# Side-chain chemistry at the surface of a YbaK-like domain

A binder for this site must reconcile two kinds of chemistry. Arginines and glutamates, which are costly to strip of water, lie beside aliphatic side chains and loops with exposed backbone groups. The target is a YbaK/aminoacyl-tRNA synthetase-associated domain-containing protein from the Terrabacteria group, and the binder is a 68-residue minibinder. Every structure and every judgment of binding here is computed, not measured.

Target sequence: MLNDQDLQRFIVERGIDAVLVYPDRPTPTVPAAAEALRVSPQEIIKSLVILVRSEPWLVIAAGEVRVSYKLLREALGVSRRKLRLASAEEALGITGFAVGAMPPFGHLTPLPTLLDSLSVPSQDSKLLYGGGGTQAAMLRLSVATLRTVTQGRWLPLTAGEEEE

Starting binder: DDRDDRDDRTPAELRRDVRRDYKRLYLSLKRAAVGPFGYGVEDLMHDVASLWGISWELMEEIHEEVIQ

Predicted starting complex, target first:
């Protein structure tokens, strides 16, 4: 299992402009993280693992939004049969990080990455906070850093409560 | 380019497949203690319903069957 020290090593070795931070209060939810860091919930990003044609992909969204799997299927051009959720054990085995602490990069193997253009801020200088490899750590990085390191595709992947 | 985009399942087959998938994910979530940023059972139910394209009512029925 990888942790915050492994993530720190990855950051240093690759010269990545990102910083691990350690809030002085628990951050078990997006609102709790936002409060502890004194930022908007929109600046808290989540990293999720899905399986597309049996291959792992990373999906990044911000705030309290839910991924629309209809939009995801349409964007990827795949049928429902080709898409499934990764279990917590699968996500851990694939990325090396626990689901509740998963950073947007530094995984055991690089993952093709999708970023939700509707929830993730687009201004390159904007600071975001994601999983830091343990429940005590968070990763602070700019949108520019997120874009550069992930090399991901930006797509509308979240929807309102009408998504059924 | 994958052209297997149809879903030939009967309603009974769909329900069975959703139940199997949901049960796997539900048990995994329980073992993991805490999902990311407050991700819980209701969030999982919404994700499964969205993924499989089923109604919330059917998702609730499947959930009740799994937790029995």
């Amino acid at each position: 299992m990888l942790n915050d020290q492994d993530l720190q090593r990855f950051i240093v070795e690759r010269g990545i402009d990102a910083v691990l931070v350690y809030p002085d209060r628990p951050t078990p939810t997006v609102p709790a993280a936002a409060e502890a860091l004194r930022v908007s919930p929109q600046e808290i990003i989540k990293s999720l693992v899905i399986l597309v044609r049996s291959e792992p992909w990373l999906v990044i969204a911000a705030g309290e939004v839910r991924v629309s799997y209809k939009l995801l299927r349409e964007a990827l051009g795949v049928s429902r049969r080709k898409l499934r959720l990764a279990s917590a054990e699968e996500a851990l085995g694939i990325t090396g990080f626990a689901v509740g602490a998963m950073p947007p990069f530094g995984h055991l193997t690089p993952l093709p990455t999708l970023l939700d253009s509707l929830s993730v801020p687009s201004q390159d200088s904007k600071l975001l906070y994601g999983g830091g490899g343990t429940q005590a750590a968070m990763l602070r990085l700019s949108v520019a850093t997120l874009r550069t390191v992930t090399q991901g595709r930006w797509l509308p992947l979240t929807a309102g409560e009408e998504e059924e | 380019d994958d052209r297997d985009d149809r879903d030939d399942r009967t309603p009974a087959e769909l329900r069975r497949d959703v139940r199997r998938d949901y049960k796997r994910l539900y048990l995994s979530l329980k073992r993991a203690a805490v999902g990311p940023f407050g991700y819980g059972v209701e969030d999982l139910m919404h994700d499964v319903a969205s993924l499989w394209g089923i109604s919330w009512e059917l998702m609730e029925e499947i959930h009740e069957e799994v937790i029995q």

The binder initially meets the target mainly through two helices and the loop between them. Each step makes one or more changes to the current lead and is compared with it.

## The first helix and the adjoining loop

Step 1, Ala32Tyr, replaces a small residue in the first helix that only grazes target Ala88. The change is predicted to be advantageous, and the variant becomes the current lead. The tyrosine lies against target Ala88 and Glu89 and hydrogen bonds to the latter. The binder shifts, bringing its Ala33 and Val34 against target Val99 and Ala98, with a backbone hydrogen bond to Val99. These gains apparently outweigh the losses, which include the salt bridge from binder Arg31 to target Glu89.

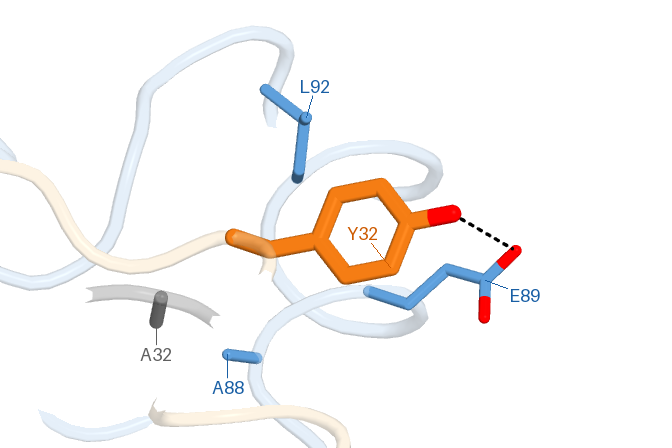
Ala32Tyr beside target Ala88, Glu89 and Leu92, with the old side chain in gray, the new one in orange and target residues in blue. Here and below, any dashes link polar atoms that lie close in one sampled model; the text goes by what most predictions agree on, which may be fewer bonds.

Step 2 is Leu29Phe, at a leucine in the same helix that lightly touches target Ala88 and Val99. The variant is expected to be a much weaker binder. Phenylalanine reaches target Val99, but binder Tyr39 loses its contact there, and binder Ser50 loses its hydrogen bond to target Tyr69. The ring may crowd out an established neighbor.

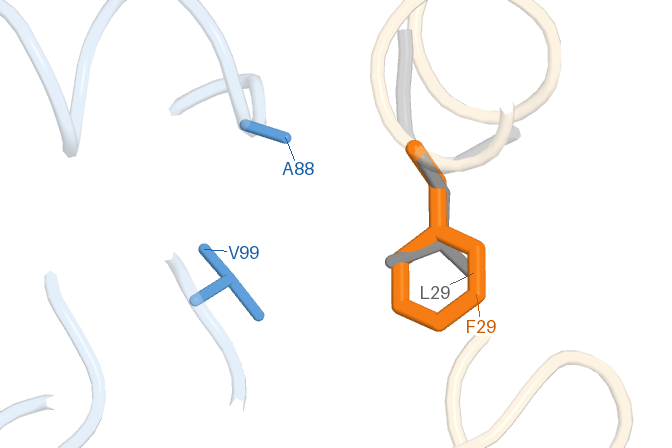
Leu29Phe with target Ala88 and Val99.

In step 3, Gly35Ala adds a methyl group to a loop residue that brushes target Gln135. The effect is predicted to be neutral, and the current lead is retained. Alanine rests against that glutamine, so there seems to be room for a methyl but little to gain from it alone.

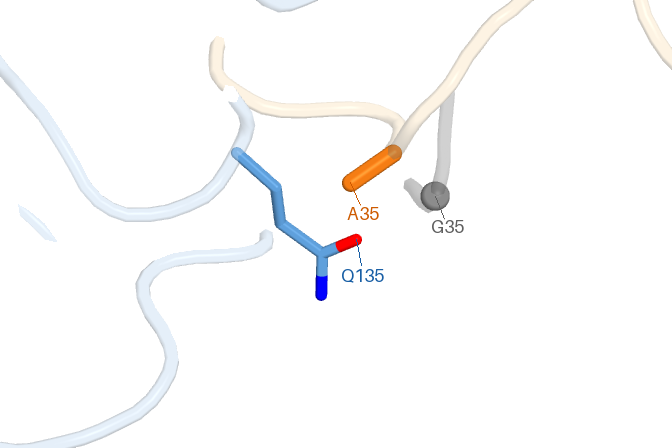
Gly35Ala with target Gln135.

## The second helix and its neighbors

Step 4, Asp43Tyr, alters an aspartate in the second helix that forms a salt bridge with target Arg66. It is predicted to be severely damaging. No reliable binding arrangement emerges, perhaps because a bulky, neutral ring cannot replace the carboxylate as the arginine's partner.

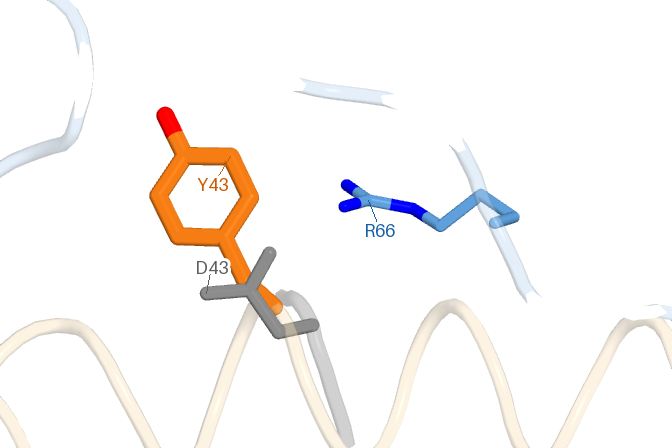
Asp43Tyr near target Arg66, with the variant laid onto the earlier design's pose.

Step 5 combines Leu29Met + Gly38His + Val48Phe. All three original residues make only slight contact: Leu29 with target Ala88 and Val99, Gly38 with target Pro28, Thr29 and Lys46, and Val48 with target Leu85. The combination is computed to be unfavorable. Methionine stays marginal, histidine hydrogen bonds to the backbone of target Gly100, and phenylalanine meets target Leu85. These added contacts do not explain the decline.

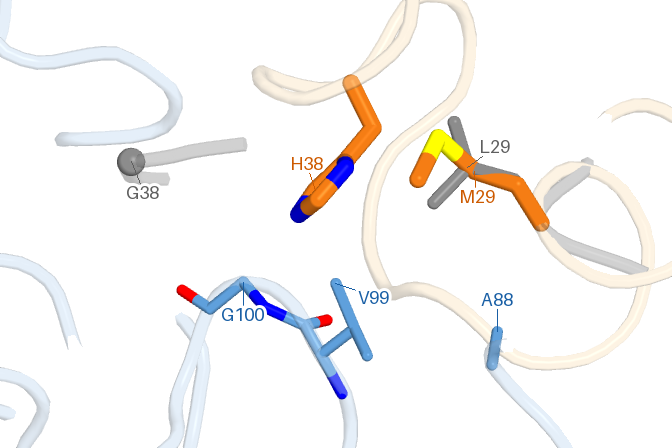
Gly38His and Leu29Met with target Ala88, Val99 and Gly100, the old binder laid onto the new pose.

Leu51Trp, step 6, enlarges a second-helix residue seated against target Tyr69, Leu83 and Arg84, whose backbone hydrogen bonds to target Arg80. By the model, this variant is less likely to bind. The indole reaches further, to target Ile50, Leu72 and Leu85, but the Arg80 bond disappears, and binder Asp47 and Ser50 lose interactions with target Tyr69. The larger ring probably fits at its neighbors' expense.

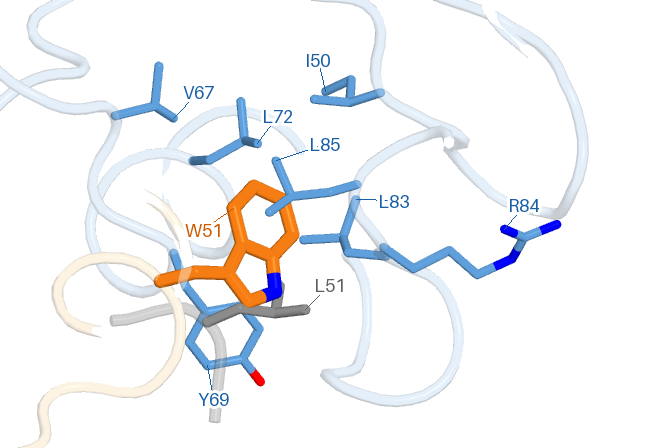
Leu51Trp among target Ile50, Tyr69, Leu72, Leu83, Arg84 and Leu85.

Step 7 makes Asp8Gln + Tyr32Lys + Asp47Lys. Asp8 has no stable contact, Tyr32 engages target Ala88 and Glu89, and Asp47 lies against target Tyr69 and Leu85. Together they are predicted to be strongly deleterious. Lys32 keeps the tyrosine's neighbors without its hydrogen bond, Lys47 retains only target Tyr69, and Gln8 remains unengaged. The binder shifts and gives up the loop contacts gained in step 1. Either lysine could be responsible.

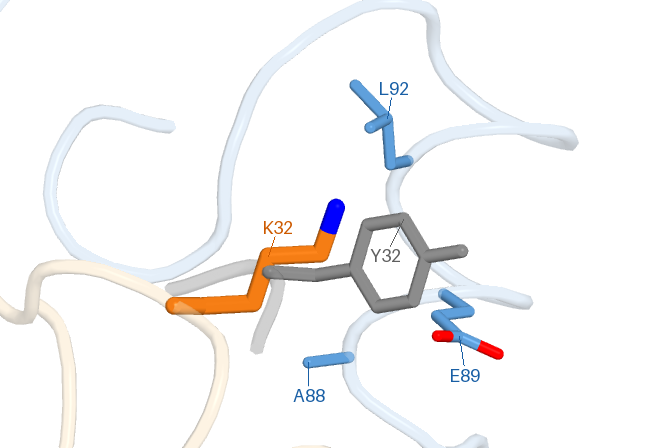
Tyr32Lys with target Ala88, Glu89 and Leu92.

## The connecting loop and its flanks

Step 8 introduces Leu25Phe + Phe37Gln + Gly38Pro. Leu25, in the first helix, contacts target Leu85 and Ser87. In the loop, Phe37 sits against target Thr27, Gly100 and Met138 and shares a backbone hydrogen bond with target Pro28, which Gly38 skims. The result is computed to be highly unfavorable. Phe25 adds target Ala86 and Pro38 meets target Gly100, but Gln37 makes only glancing contact. Losing the aromatic anchor is a plausible cause, although proline may also distort the loop.

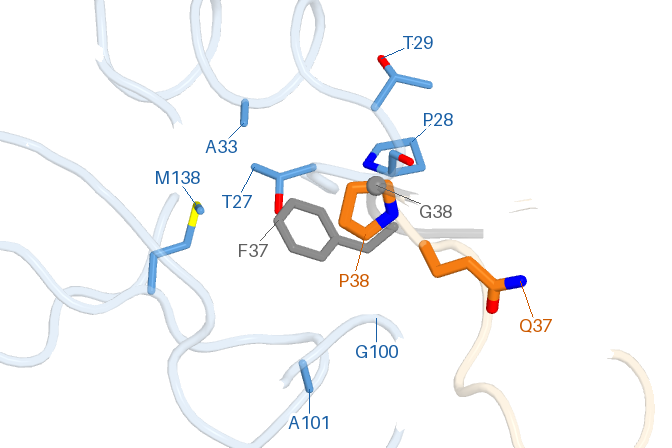
Phe37Gln and Gly38Pro with target Thr27, Pro28, Thr29, Gly100 and Met138.

In step 9, Tyr32Ala + Ala33Gly + Ser50Asn alters the tyrosine at target Glu89, the alanine against target Val99, and a serine that hydrogen bonds to the backbone of target Tyr69. A weaker binder is expected. Asparagine preserves the serine's interactions, while Ala32 and Gly33 make little or no contact. The binder shifts, and its Val34 loses the backbone bond to target Val99. The same loss in step 7 suggests that Tyr32 helps position the loop.

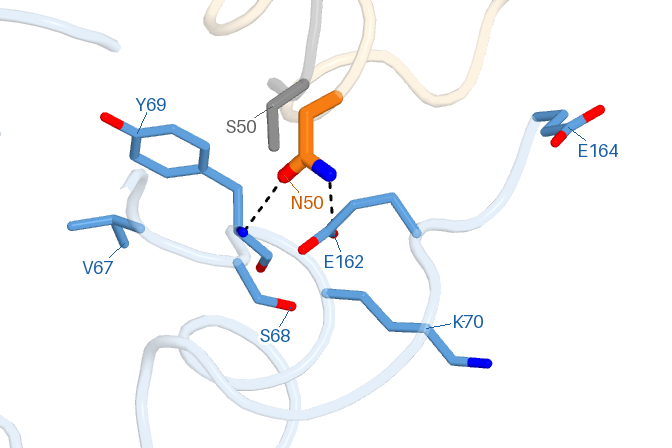
Ser50Asn with target Val67, Ser68, Tyr69 and Lys70.

Step 10, Ala33Val + Phe37Leu + Leu51Met, exchanges hydrophobic residues at three sites, facing target Val99, Met138 and Tyr69 respectively. The set is predicted to be damaging. Valine keeps its partner, leucine reaches target Ile44, Lys46 and Gly130 as well as Met138, and methionine adds target Leu85. Binder Tyr32 loses its hydrogen bond to target Glu89, but the otherwise ample contacts offer no clear explanation.

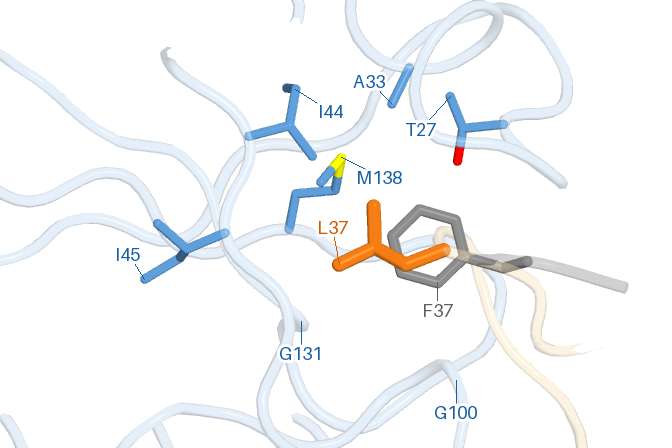
Phe37Leu with target Thr27, Ile44, Gly100, Gly131 and Met138.

Step 11 is Leu25Val + His46Tyr + Ser50Met. The original residues rest on target Leu85 and Ser87, on target Arg66, and on target Tyr69, respectively. The model finds this variant far less likely to bind and cannot place it reliably. Methionine lacks serine's hydrogen-bonding hydroxyl and valine has less reach than leucine, but no single cause can be isolated.

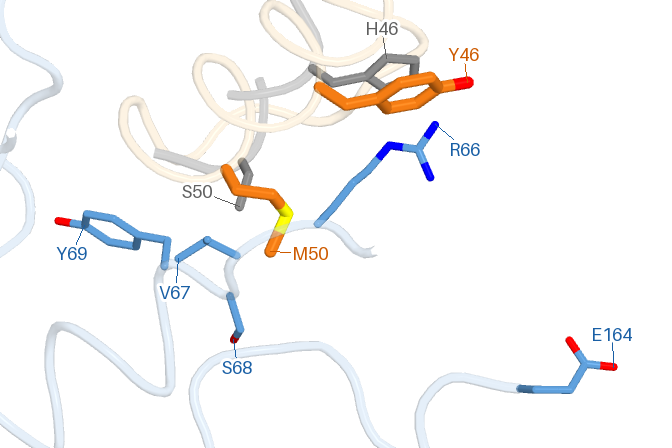
Ser50Met and His46Tyr with target Arg66, Val67, Ser68 and Tyr69.

Step 12 brings together Thr10Ser + Val34Gly + Ser50Asp. Thr10 makes no lasting contact, Val34 touches target Ala98 and Gln135 while bonding to the Val99 backbone, and Ser50 bonds to target Tyr69. The prediction is strongly unfavorable, with no dependable docking geometry. Glycine may loosen the loop, and aspartate would put a charge against the target backbone where a neutral hydroxyl had been.

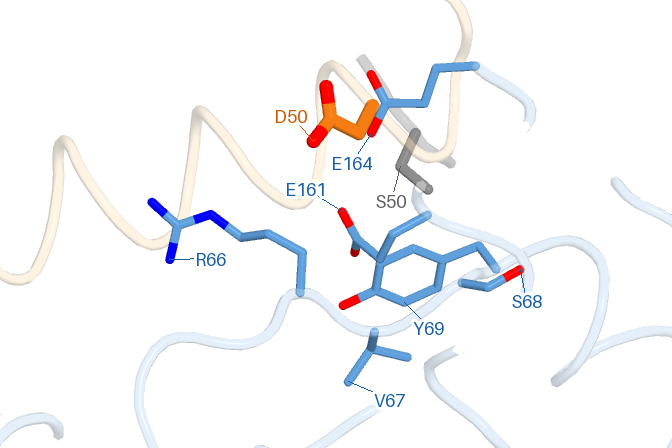
Ser50Asp near target Arg66, Ser68, Tyr69 and Glu164, with the variant laid onto the earlier design's pose.

## Around target Leu85

Step 13, Leu25Ile, substitutes an isomer for the leucine lying across target Leu85 and Ser87. It is predicted to be highly deleterious. Isoleucine retains Leu85 but no longer meets Ser87. Branching nearer the backbone may spoil the fit, though this small loss of contact hardly accounts for so large an effect.

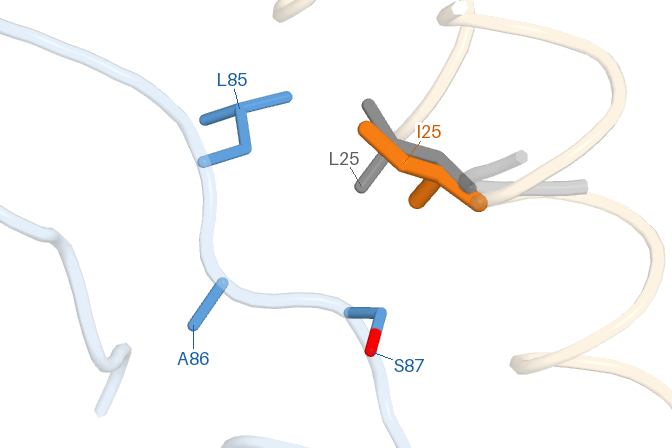
Leu25Ile with target Leu85, Ala86 and Ser87.

Asp47Gly, step 14, removes the side chain that lies against target Tyr69 and Leu85. A far weaker binder is expected. Glycine scarcely reaches Tyr69, and the binder shifts, separating its Leu25 from target Leu85 and its Arg24 from target Glu90. The aspartate probably helps seat the second helix, which glycine may also destabilize.

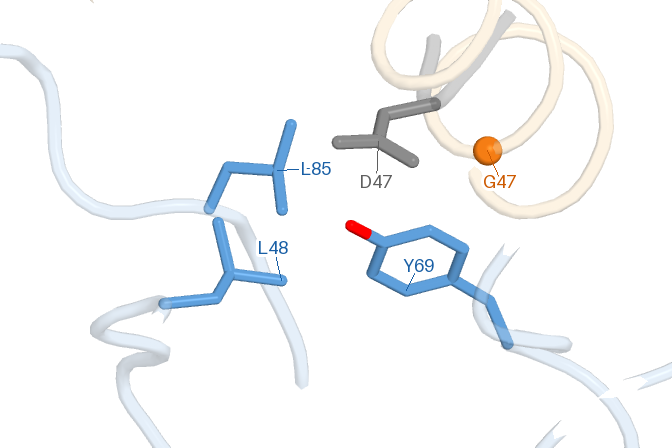
Asp47Gly with target Leu48, Tyr69 and Leu85.

## The loop and the third helix

Step 15 makes Gly35Ala + Pro36Gln + Tyr39Arg. Gly35 brushes target Gln135, Pro36 rests on target Pro28, and Tyr39 lies against target Leu48 and Val99. The combination is predicted to be beneficial and becomes the current lead. Gln36 hydrogen bonds to target Thr27 and the backbone of target Gln135, and the Ala35 backbone also bonds to Gln135. Arg39 keeps the tyrosine's partners and adds target Gly100, while binder Tyr32 now reaches target Leu92. A flexible amide plausibly suits these polar loops better than proline. Since Gly35Ala alone was neutral, the gain probably needs at least one of the other changes.

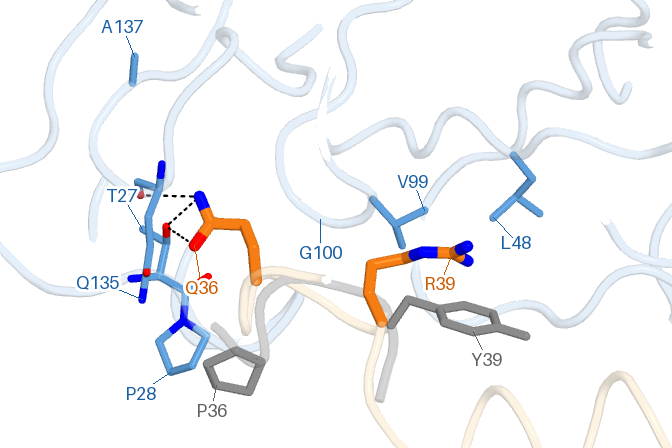
Pro36Gln and Tyr39Arg with target Thr27, Pro28, Leu48, Val99, Gly100 and Gln135, the old binder laid onto the new pose.

Step 16 is Leu29Asp + Ala35Thr + Glu42Phe. Leu29 lightly touches target Ala88 and Val99, Ala35 bonds through its backbone to target Gln135, and Glu42 has no regular partner. The changes are computed to be very unfavorable, and no credible complex results. A charge in the nonpolar surroundings of position 29 may be costly, though the other changes could contribute.

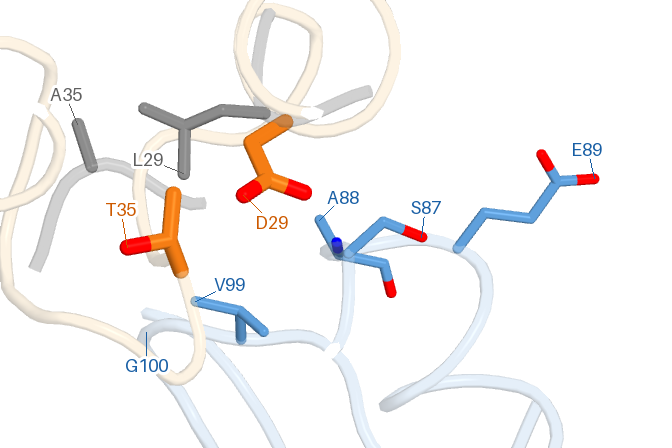
Ala35Thr and Leu29Asp near target Ala88, Glu89, Val99 and Gly100, with the variant laid onto the earlier design's pose.

Step 17, Trp56Arg, alters a residue in the third helix with no persistent target contact. The variant is much less likely to bind, by the model, and its placement is uncertain. Interface contacts do not explain this; the tryptophan may support the binder's own fold.

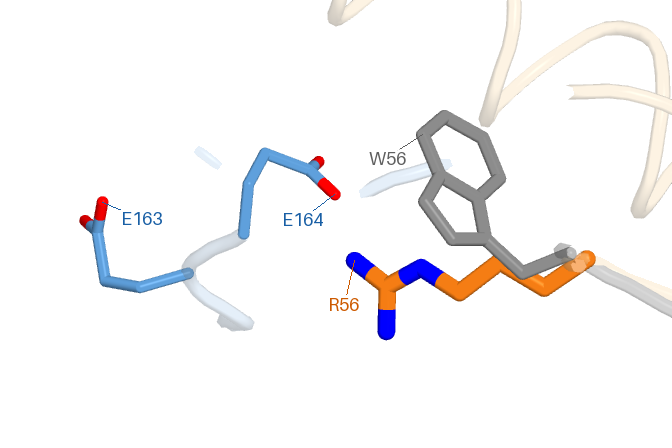
Trp56Arg near target Glu163 and Glu164, with the variant laid onto the earlier design's pose.

## What the target asks of a binder

The best design is that of step 15, carrying Ala32Tyr + Gly35Ala + Pro36Gln + Tyr39Arg. It is expected to be a much stronger binder than the starting design, and its interface is predicted with confidence.

Final binder: DDRDDRDDRTPAELRRDVRRDYKRLYLSLKRYAVAQFGRGVEDLMHDVASLWGISWELMEEIHEEVIQ

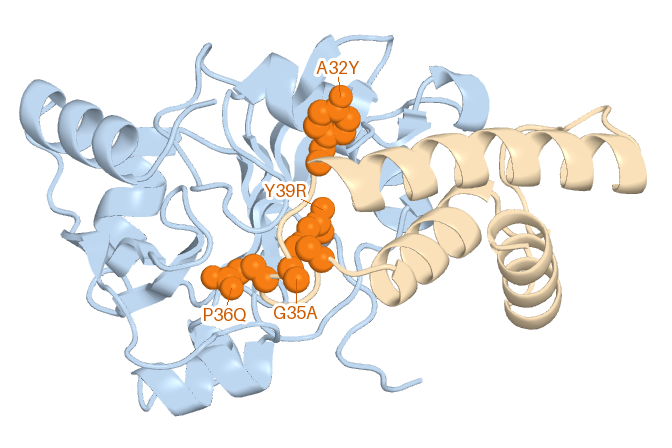
The final complex, with the target in pale blue, the binder in pale orange and side chains that differ from the start as orange spheres.

On the first helix, the predictions favor leucine at position 25 against target Leu85 and Ser87, and tyrosine at 32, which covers target Ala88 and Leu92 while hydrogen bonding to Glu89. Position 29 does best as leucine among the residues tried.

In the loop, they favor backbone hydrogen bonds from binder Val34 to target Val99 and from binder Phe37 to target Thr27 and Pro28, with the phenyl ring among target Val30, Ile44 and Met138. Ala35, Gln36 and Arg39 are supported as a group, supplying polar partners for target Thr27 and Gln135 and a long side chain over target Leu48 and Val99.

On the second helix, they favor aspartate at 43 near target Arg66, with Asp47, a small hydrogen-bonding residue at 50 and leucine at 51 gathered around target Tyr69.

The predictions argue against larger aromatics at 29, 43 and 51, isoleucine at 25, glycine at 47 and arginine in place of Trp56. Extra contact is no guarantee of improvement in these models, particularly when it displaces the interactions of neighboring residues.